The target was a MarR family winged helix-turn-helix transcriptional regulator from Streptomycetaceae.

Target sequence: MGFGQSAGPRPDESAERMSGPVQELVAVWSRAFHLAAPHVSTLQLRALEALEDRRKLNLTGLAAELDIGMPTASRLCDRLEAAGFLERSVQPRNRREVLLAVTAQGRRLLDDIAARRRRALAAVLTAMDPEERAALVRALQAFLAASVTARTYGSRGTGSE

Starting nanobody, numbered sequentially along the chain: QVQLVESGGGLVQAGGSLRLSCAASGRTDRVYFIGWFRQAPGKEREFVAAIVTSDGSTYYADSVKGRFTISRDNAKNTVYLQMNSLKPEDTAVYYCAALTLRPSGSFFSLTVYWGQGTQVTVSS

This is the structural model for those sequences.
């Protein structure tokens, strides 16, 4: 039995006990994406998210953002354009000739994925006691705050320590 | 991209107060929380306080509970840290940080943006 807040399970024991619940959380999240967008790969999703976030990337910039080669980035964009999620535009005054943009259909896809993920989580949360689901949200928010100093979360692409 | 500018640091006597400000600009629509971290000489950066942008929930390190208060002015995209009853142990560079999420909720691209820091020195 614990003897106060600091006397609870050891962190490594807690991490072991979290393994199953975390795997299920990831599975719920992943299934929602797969069901919303069965013909969209994880890499295609990353590309659309990068373009939505940055808004003014050319192919070179996208390849760098995704850490992939230019031929792979080119094929990725061709497939996304053919599916109607991405469009190319020529810059009127910029030496960069072509910028990539998410279409309205692409933005709807991203919104649909987000909405499905929220619904999938809500379905599980509805089966939980209200006090327990509120506690889960607070614990996950605390986890995020604690994780910010971990370099695997915070150092991708922009911020540096 | 999110840019963060801290202000309000300085020198203060033990027992005194300071108010730090963090002004956020850029793509702030995706910021999940804004918080304060601090780094004392020879120590690792540590969490101080955070506020969740959607519902205003606040979180504090045990070492500052009851003395520090985080708040947000949504209209100005500015987060404040009111520091009362300051101790010499609170001496550090204080950094504002913003954690952003992607619209689809993808796990692989969480990003944290940092300010340049503001020095707080508490003399005995």
């Amino acid at each position: 039995m614990g003897f106060g807040q600091s006397a609870g399970p050891r962190p490594d024991e807690s991490a072991e006990r979290m393994s199953g619940p975390v795997q299920e959380l990831v599975a719920v999240w992943s299934r929602a994406f797969h069901l919303a967008a069965p013909h969209v790969s994880t890499l295609q999703l990353r590309a659309l998210e990068a373009l939505e976030d940055r808004r003014k990337l050319n192919l070179t910039g996208l390849a760098a953002e995704l850490d992939i080669g230019m031929p792979t980035a080119s094929r990725l964009c061709d497939r996304l354009e053919a599916a109607g999620f991405l469009e190319r535009s020529v810059q009127p005054r910029n030496r960069r000739e072509v910028l990539l943009a998410v279409t309205a259909q692409g933005r709807r896809l991203l919104d649909d994925i987000a909405a499905r993920r929220r619904r999938a989580l809500a379905a599980v949360l509805t089966a939980m006691d209200p006090e327990e689901r509120a506690a889960l949200v607070r614990a996950l928010q605390a986890f995020l705050a604690a994780s910010v100093t971990a370099r695997t979360y915070g150092s991708r692409g922009t911020g540096s320590e | 991209q999110v840019q963060l500018v801290e202000s309000g640091g300085g020198l203060v006597q033990a027992g005194g107060s300071l108010r730090l400000s963090c002004a956020a600009s850029g793509r702030t629509d995706r910021v999940y929380f804004i918080g304060w971290f601090r780094q004392a000489p020879g120590k690792e950066r540590e969490f101080v306080a955070a506020i969740v942008t959607s519902d205003g929930s606040t979180y504090y390190a045990d070492s500052v509970k009851g003395r520090f208060t985080i708040s947000r002015d949504n209209a100005k995209n500015t987060v404040y840290l009111q520091m009362n009853s300051l101790k010499p142990e609170d001496t550090a560079v204080y950094y504002c940080a913003a954690l952003t999420l992607r619209p689809s909720g993808s796990f692989f691209s969480l990003t944290v943006y940092w300010g340049q820091g503001t020095q707080v020195t508490v003399s005995s």

All the structures and binding outcomes here were predicted from computer models of the complex, and none was measured.

## Mutant 1: Y59K

We began in CDR2 with Y59K, which lowered predicted affinity relative to the starting design. Tyrosine had lain against target R138, Q141 and A142, hydrogen-bonding to Q141. Lysine kept only the interactions with Q141, and the binder moved, losing the salt bridge from its R30 to target E52. A flexible chain was probably a poor substitute for a broad ring.

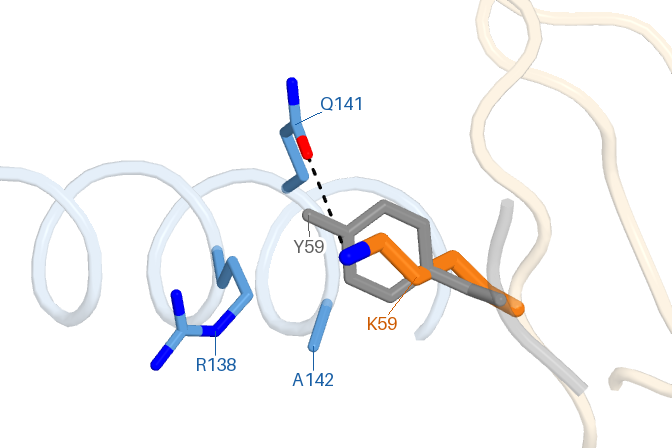
Y59K, with the old side chain in gray, the new one in orange, and target R138, Q141 and A142 in blue. Throughout, dashed lines are the polar contacts of just the one model drawn; the discussion ignores those that don't recur across predictions.

## Mutant 2: F33M

F33M, in CDR1, was predicted to stabilize the complex and became the running best. Phenylalanine had touched target L144, A145 and V148, whereas methionine met Q141 and A145. The binder also resettled, bringing its framework E44 against target Y153. A more pliable hydrophobic side chain may have let it sit better along this helix.

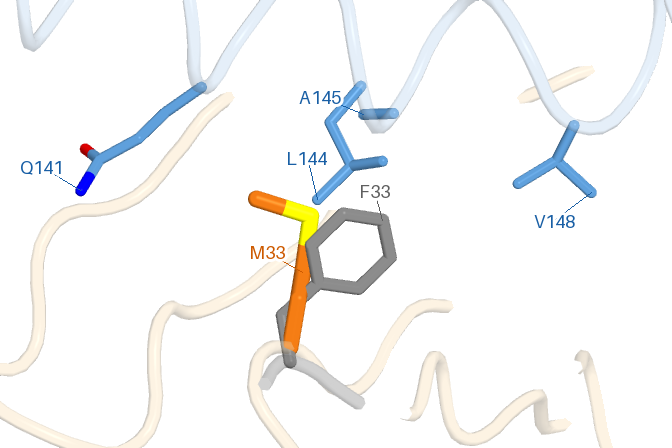
F33M beside target Q141, L144, A145 and V148.

## Mutant 3: S104A

In CDR3, S104A was predicted to be tolerated, but brought no gain and was not kept. The backbone hydrogen bond to target R117 survived, and alanine added contact with target E49. The serine hydroxyl appeared dispensable.

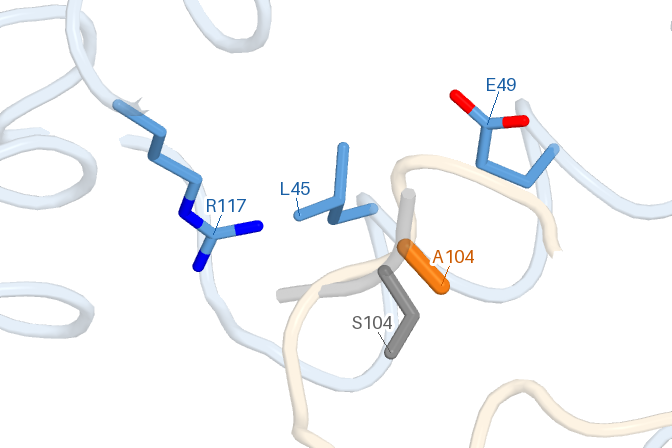
S104A near target L45, E49 and R117.

## Mutant 4: S106A

Predicted affinity held about level with S106A, so serine stayed. It had only grazed target W29, and alanine merely brushed W29, E49 and R117. Although some contacts disappeared elsewhere, this CDR3 position seemed to have little to lose.

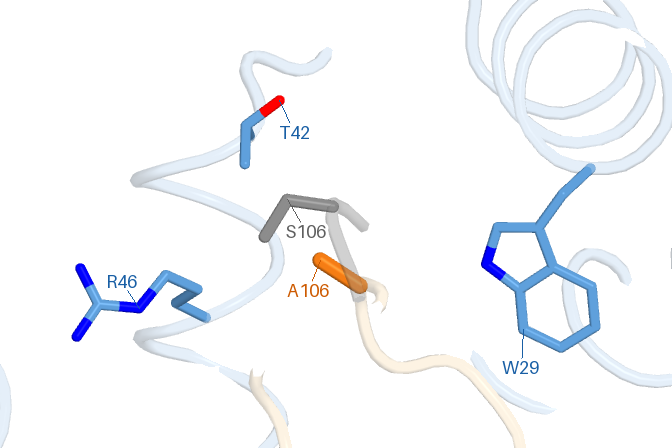
S106A with target W29, T42 and R46.

## Mutant 5: G105A+F108Y+Y113F

The CDR3 combination G105A+F108Y+Y113F roughly matched the running best in silico and was set aside. Position 105 lost its backbone hydrogen bond to target R117, position 108 left target W29, and position 113 had no lasting contact before or after. The contacts did not explain why those losses cost so little.

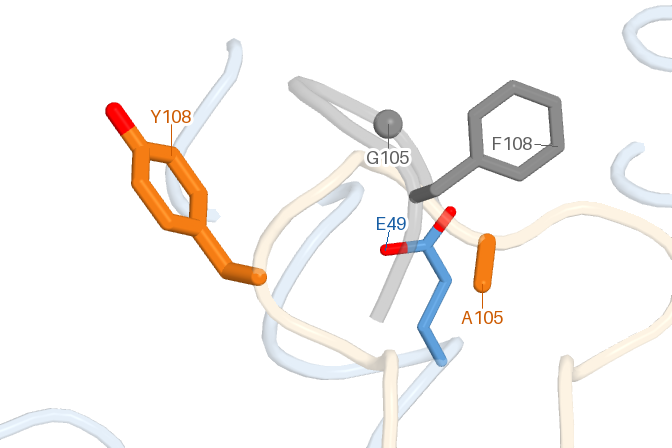
G105A and F108Y near target E49, with the old binder superimposed on the new pose.

## Mutant 6: L99Y

L99Y, early in CDR3, was predicted to be damaging and was dropped. Leucine had rested against target L144 and V148. Tyrosine kept both and reached A145, hydrogen-bonding to its backbone, but binder Y32 lost its packing against target Q141. Perhaps the larger ring disturbed its surroundings more than the added contacts could repay.

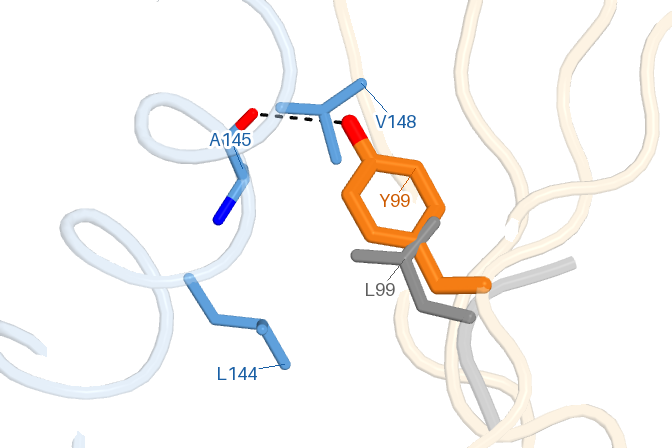
L99Y against target L144, A145 and V148.

## Mutant 7: Y59S

Back in CDR2, Y59S underperformed the running best in silico. Tyrosine had covered target R138, Q141 and A142, with hydrogen bonds to Q141 and the R138 backbone. Serine maintained none of this, presumably because its hydroxyl sat on too short a side chain.

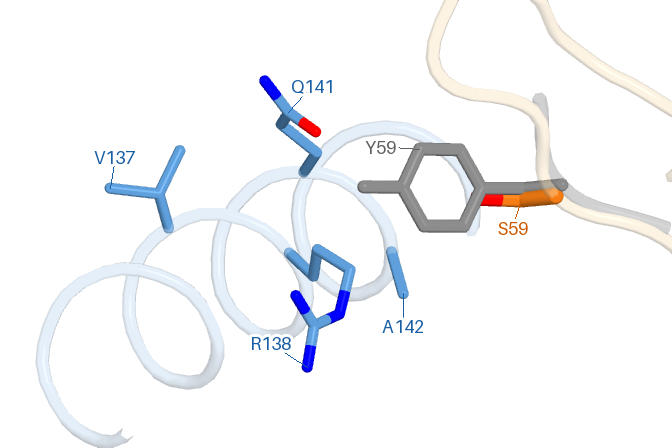
Y59S alongside target V137, R138, Q141 and A142.

## Mutant 8: Y59W

With Y59W, predicted affinity fell as well, and tyrosine remained. Tryptophan still covered target R138, Q141 and A142, but the hydrogen bonds were gone. Taken with lysine and serine, this suggested that the site favored tyrosine's pairing of an aromatic surface with a well-placed hydroxyl.

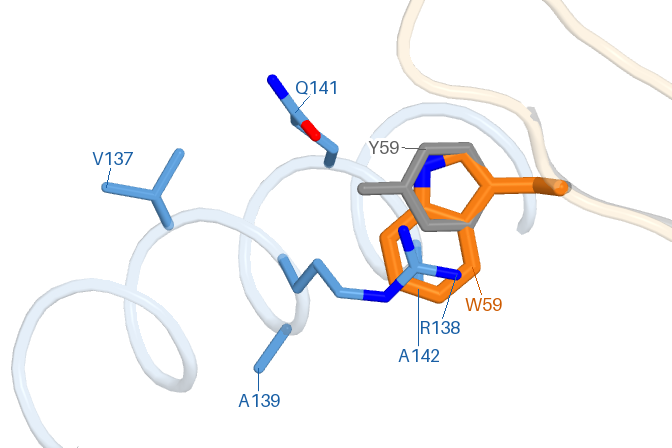
Y59W alongside target V137, R138, A139, Q141 and A142.

## Mutant 9: V112W

V112W, late in CDR3, was predicted to destabilize the complex severely and was discarded. Both residues touched target V148, but with tryptophan the binder changed position. New contacts formed, while binder M33, F37 and E44 parted from target Q141, T149 and Y153, respectively. The bulky ring probably could not fit without rearranging the interface.

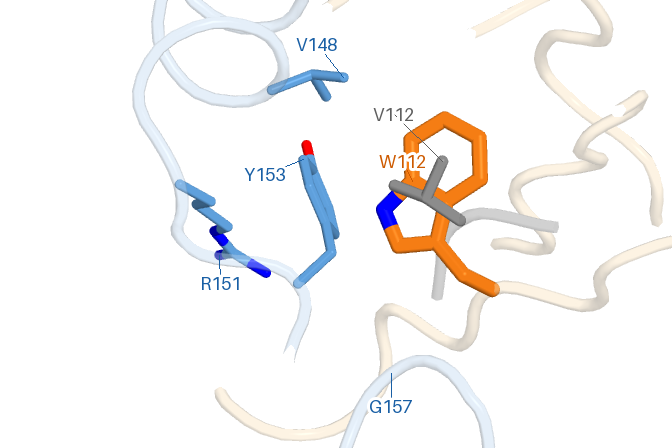
V112W among target V148, R151, Y153 and G157.

## Mutant 10: R27Q

The CDR1 replacement R27Q left predicted affinity essentially unchanged and was not adopted. Arginine and glutamine each made only glancing contact with target D53, which may be why removing the charge mattered little, even though the binder moved.

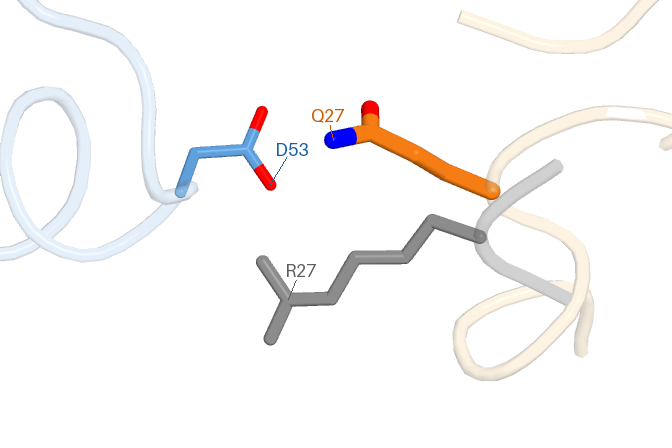
R27Q next to target D53.

## Mutant 11: Y32Q+L99Y+P103H

Predicted affinity decreased sharply with Y32Q+L99Y+P103H, and the running best stood. In CDR1, glutamine gave up tyrosine's hydrogen bond to target Q141 and its packing against Q141 and L144. In CDR3, Y99 again reached target A145, while position 103 traded a faint contact with target A114 for one with E52. The binder also shifted. Losing the ring at 32 plausibly compounded the cost of L99Y, but its effect could not be separated from that of P103H.

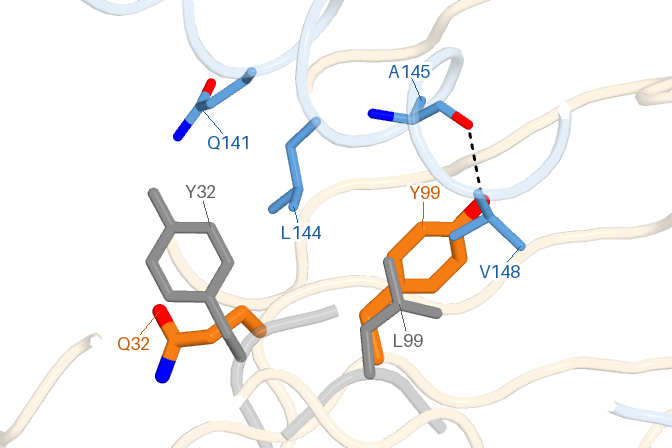
Y32Q and L99Y with target Q141, L144, A145 and V148.

## Mutant 12: Y32F

Y32F underperformed in silico and was left behind. Phenylalanine preserved the packing against target Q141 and L144, but lacked the hydroxyl needed to hydrogen-bond to Q141. Such a small chemical difference pointed to that bond as a useful part of the interface.

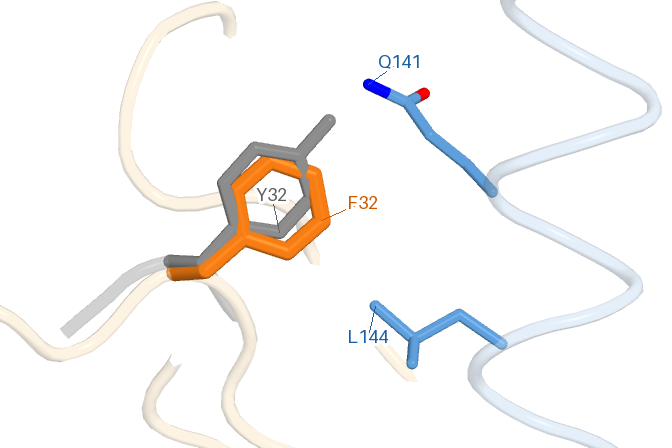
Y32F against target Q141 and L144.

## Mutant 13: S106N

Predicted affinity rose with S106N, giving a new running best. Where serine had scarcely reached target W29, asparagine made a backbone hydrogen bond to it and also hydrogen-bonded to target T42. Its longer, polar side chain probably offered reach and bonding groups that neither serine nor alanine could match.

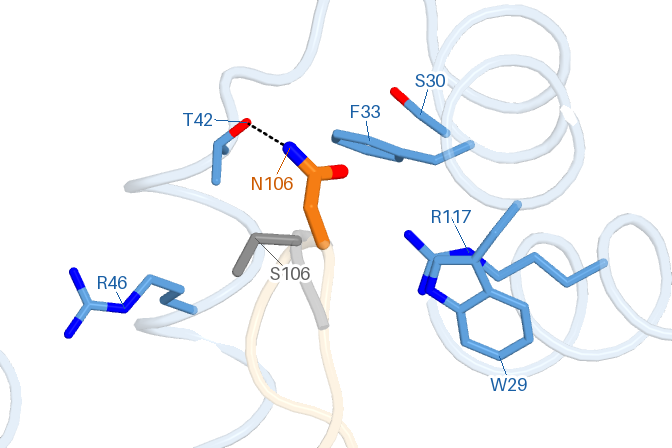
S106N among target W29, S30, F33, T42, R46 and R117.

## Mutant 14: R30K

R30K, in CDR1, was predicted to be neutral and was not carried forward. Arginine had leaned against target D53 in a salt bridge, whereas lysine found no consistent partner. That bridge apparently contributed little, as often happens when charged groups can interact with water instead.

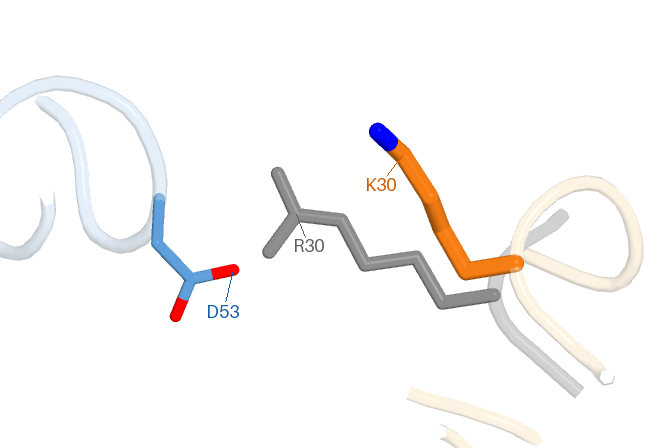
R30K next to target D53.

## Mutant 15: T100R+S109E+L110M

Together, the CDR3 replacements T100R+S109E+L110M were predicted to be advantageous, and this mutant became the running best. Positions 100 and 109 had not engaged the target. Now R100 formed a salt bridge with target D53, while E109 lay near the similarly charged target E65. Methionine at 110 kept leucine's contact with target L144 and exchanged R151 for Y153. The new bridge suited this acidic patch, but the gain could be assigned only to the group.

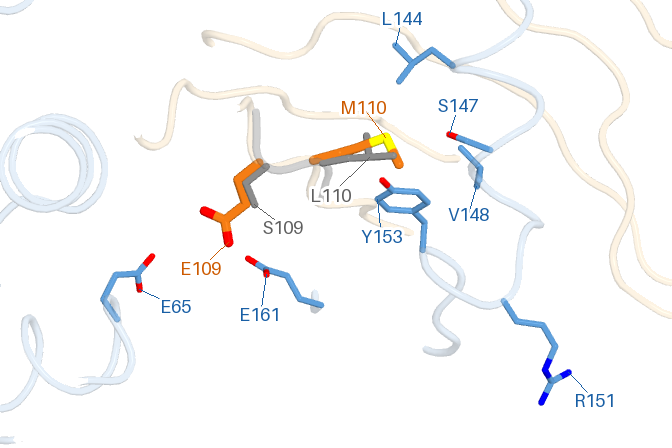
S109E and L110M with target E65, L144, S147, V148, R151, Y153 and E161.

## Mutant 16: E109S

The reversion E109S was predicted to destabilize the complex, so glutamate stayed. Serine removed the apparent repulsion with target E65 and made no lasting contact of its own. However, the binder moved, and despite some new contacts, its R27 lost a salt bridge to target D53 and its R102 lost packing there. Glutamate thus seemed to help in this background, perhaps indirectly through the position of the loop.

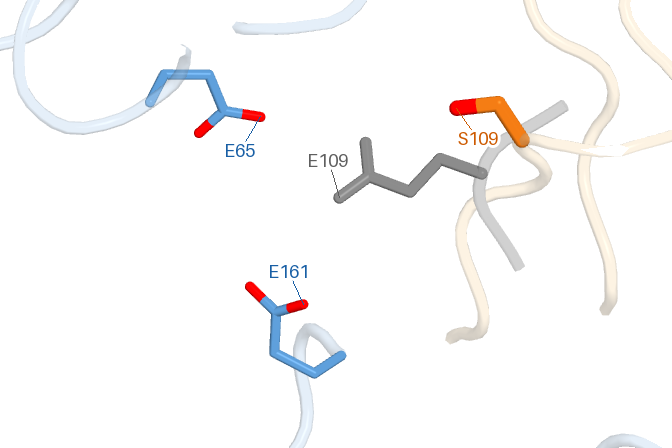
E109S near target E65 and E161.

## The final design and the target's preferences

The overall best carried F33M+T100R+S106N+S109E+L110M. It far outperformed the starting design in silico, and its interface was modeled with confidence.

Final sequence: QVQLVESGGGLVQAGGSLRLSCAASGRTDRVYMIGWFRQAPGKEREFVAAIVTSDGSTYYADSVKGRFTISRDNAKNTVYLQMNSLKPEDTAVYYCAALRLRPSGNFFEMTVYWGQGTQVTVSS

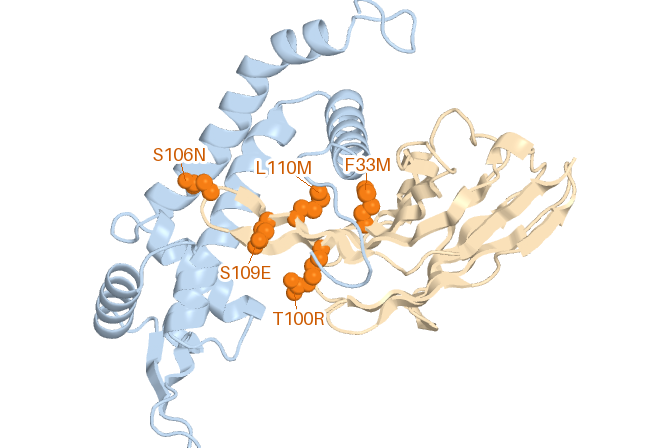
The whole final complex, with the target in pale blue, the binder in pale orange, and side chains that differ from the start as orange spheres.

So what did this target want from a binder? Along its helix from R138 to T149, the predictions favored tyrosines at binder positions 32 and 59, each combining ring packing with a hydrogen bond to target Q141. Around target L144, A145 and V148, they favored nonaromatic hydrophobic side chains at binder M33, L99 and V112, with framework F37, F47 and W114 completing the surface.

Elsewhere, they favored asparagine at binder 106, which in the final model hydrogen-bonded to target W29 and R117. The acidic target residues D53 and E65 were met by binder arginines, with R100 favored as part of a set with E109 and M110. Replacements at binder 27, 30 and 104 were tolerated when tried.

The predictions argued against larger rings at 99 or 112, against giving up either tyrosine's hydrogen bonding, and against removing E109 merely because it sat near a like charge.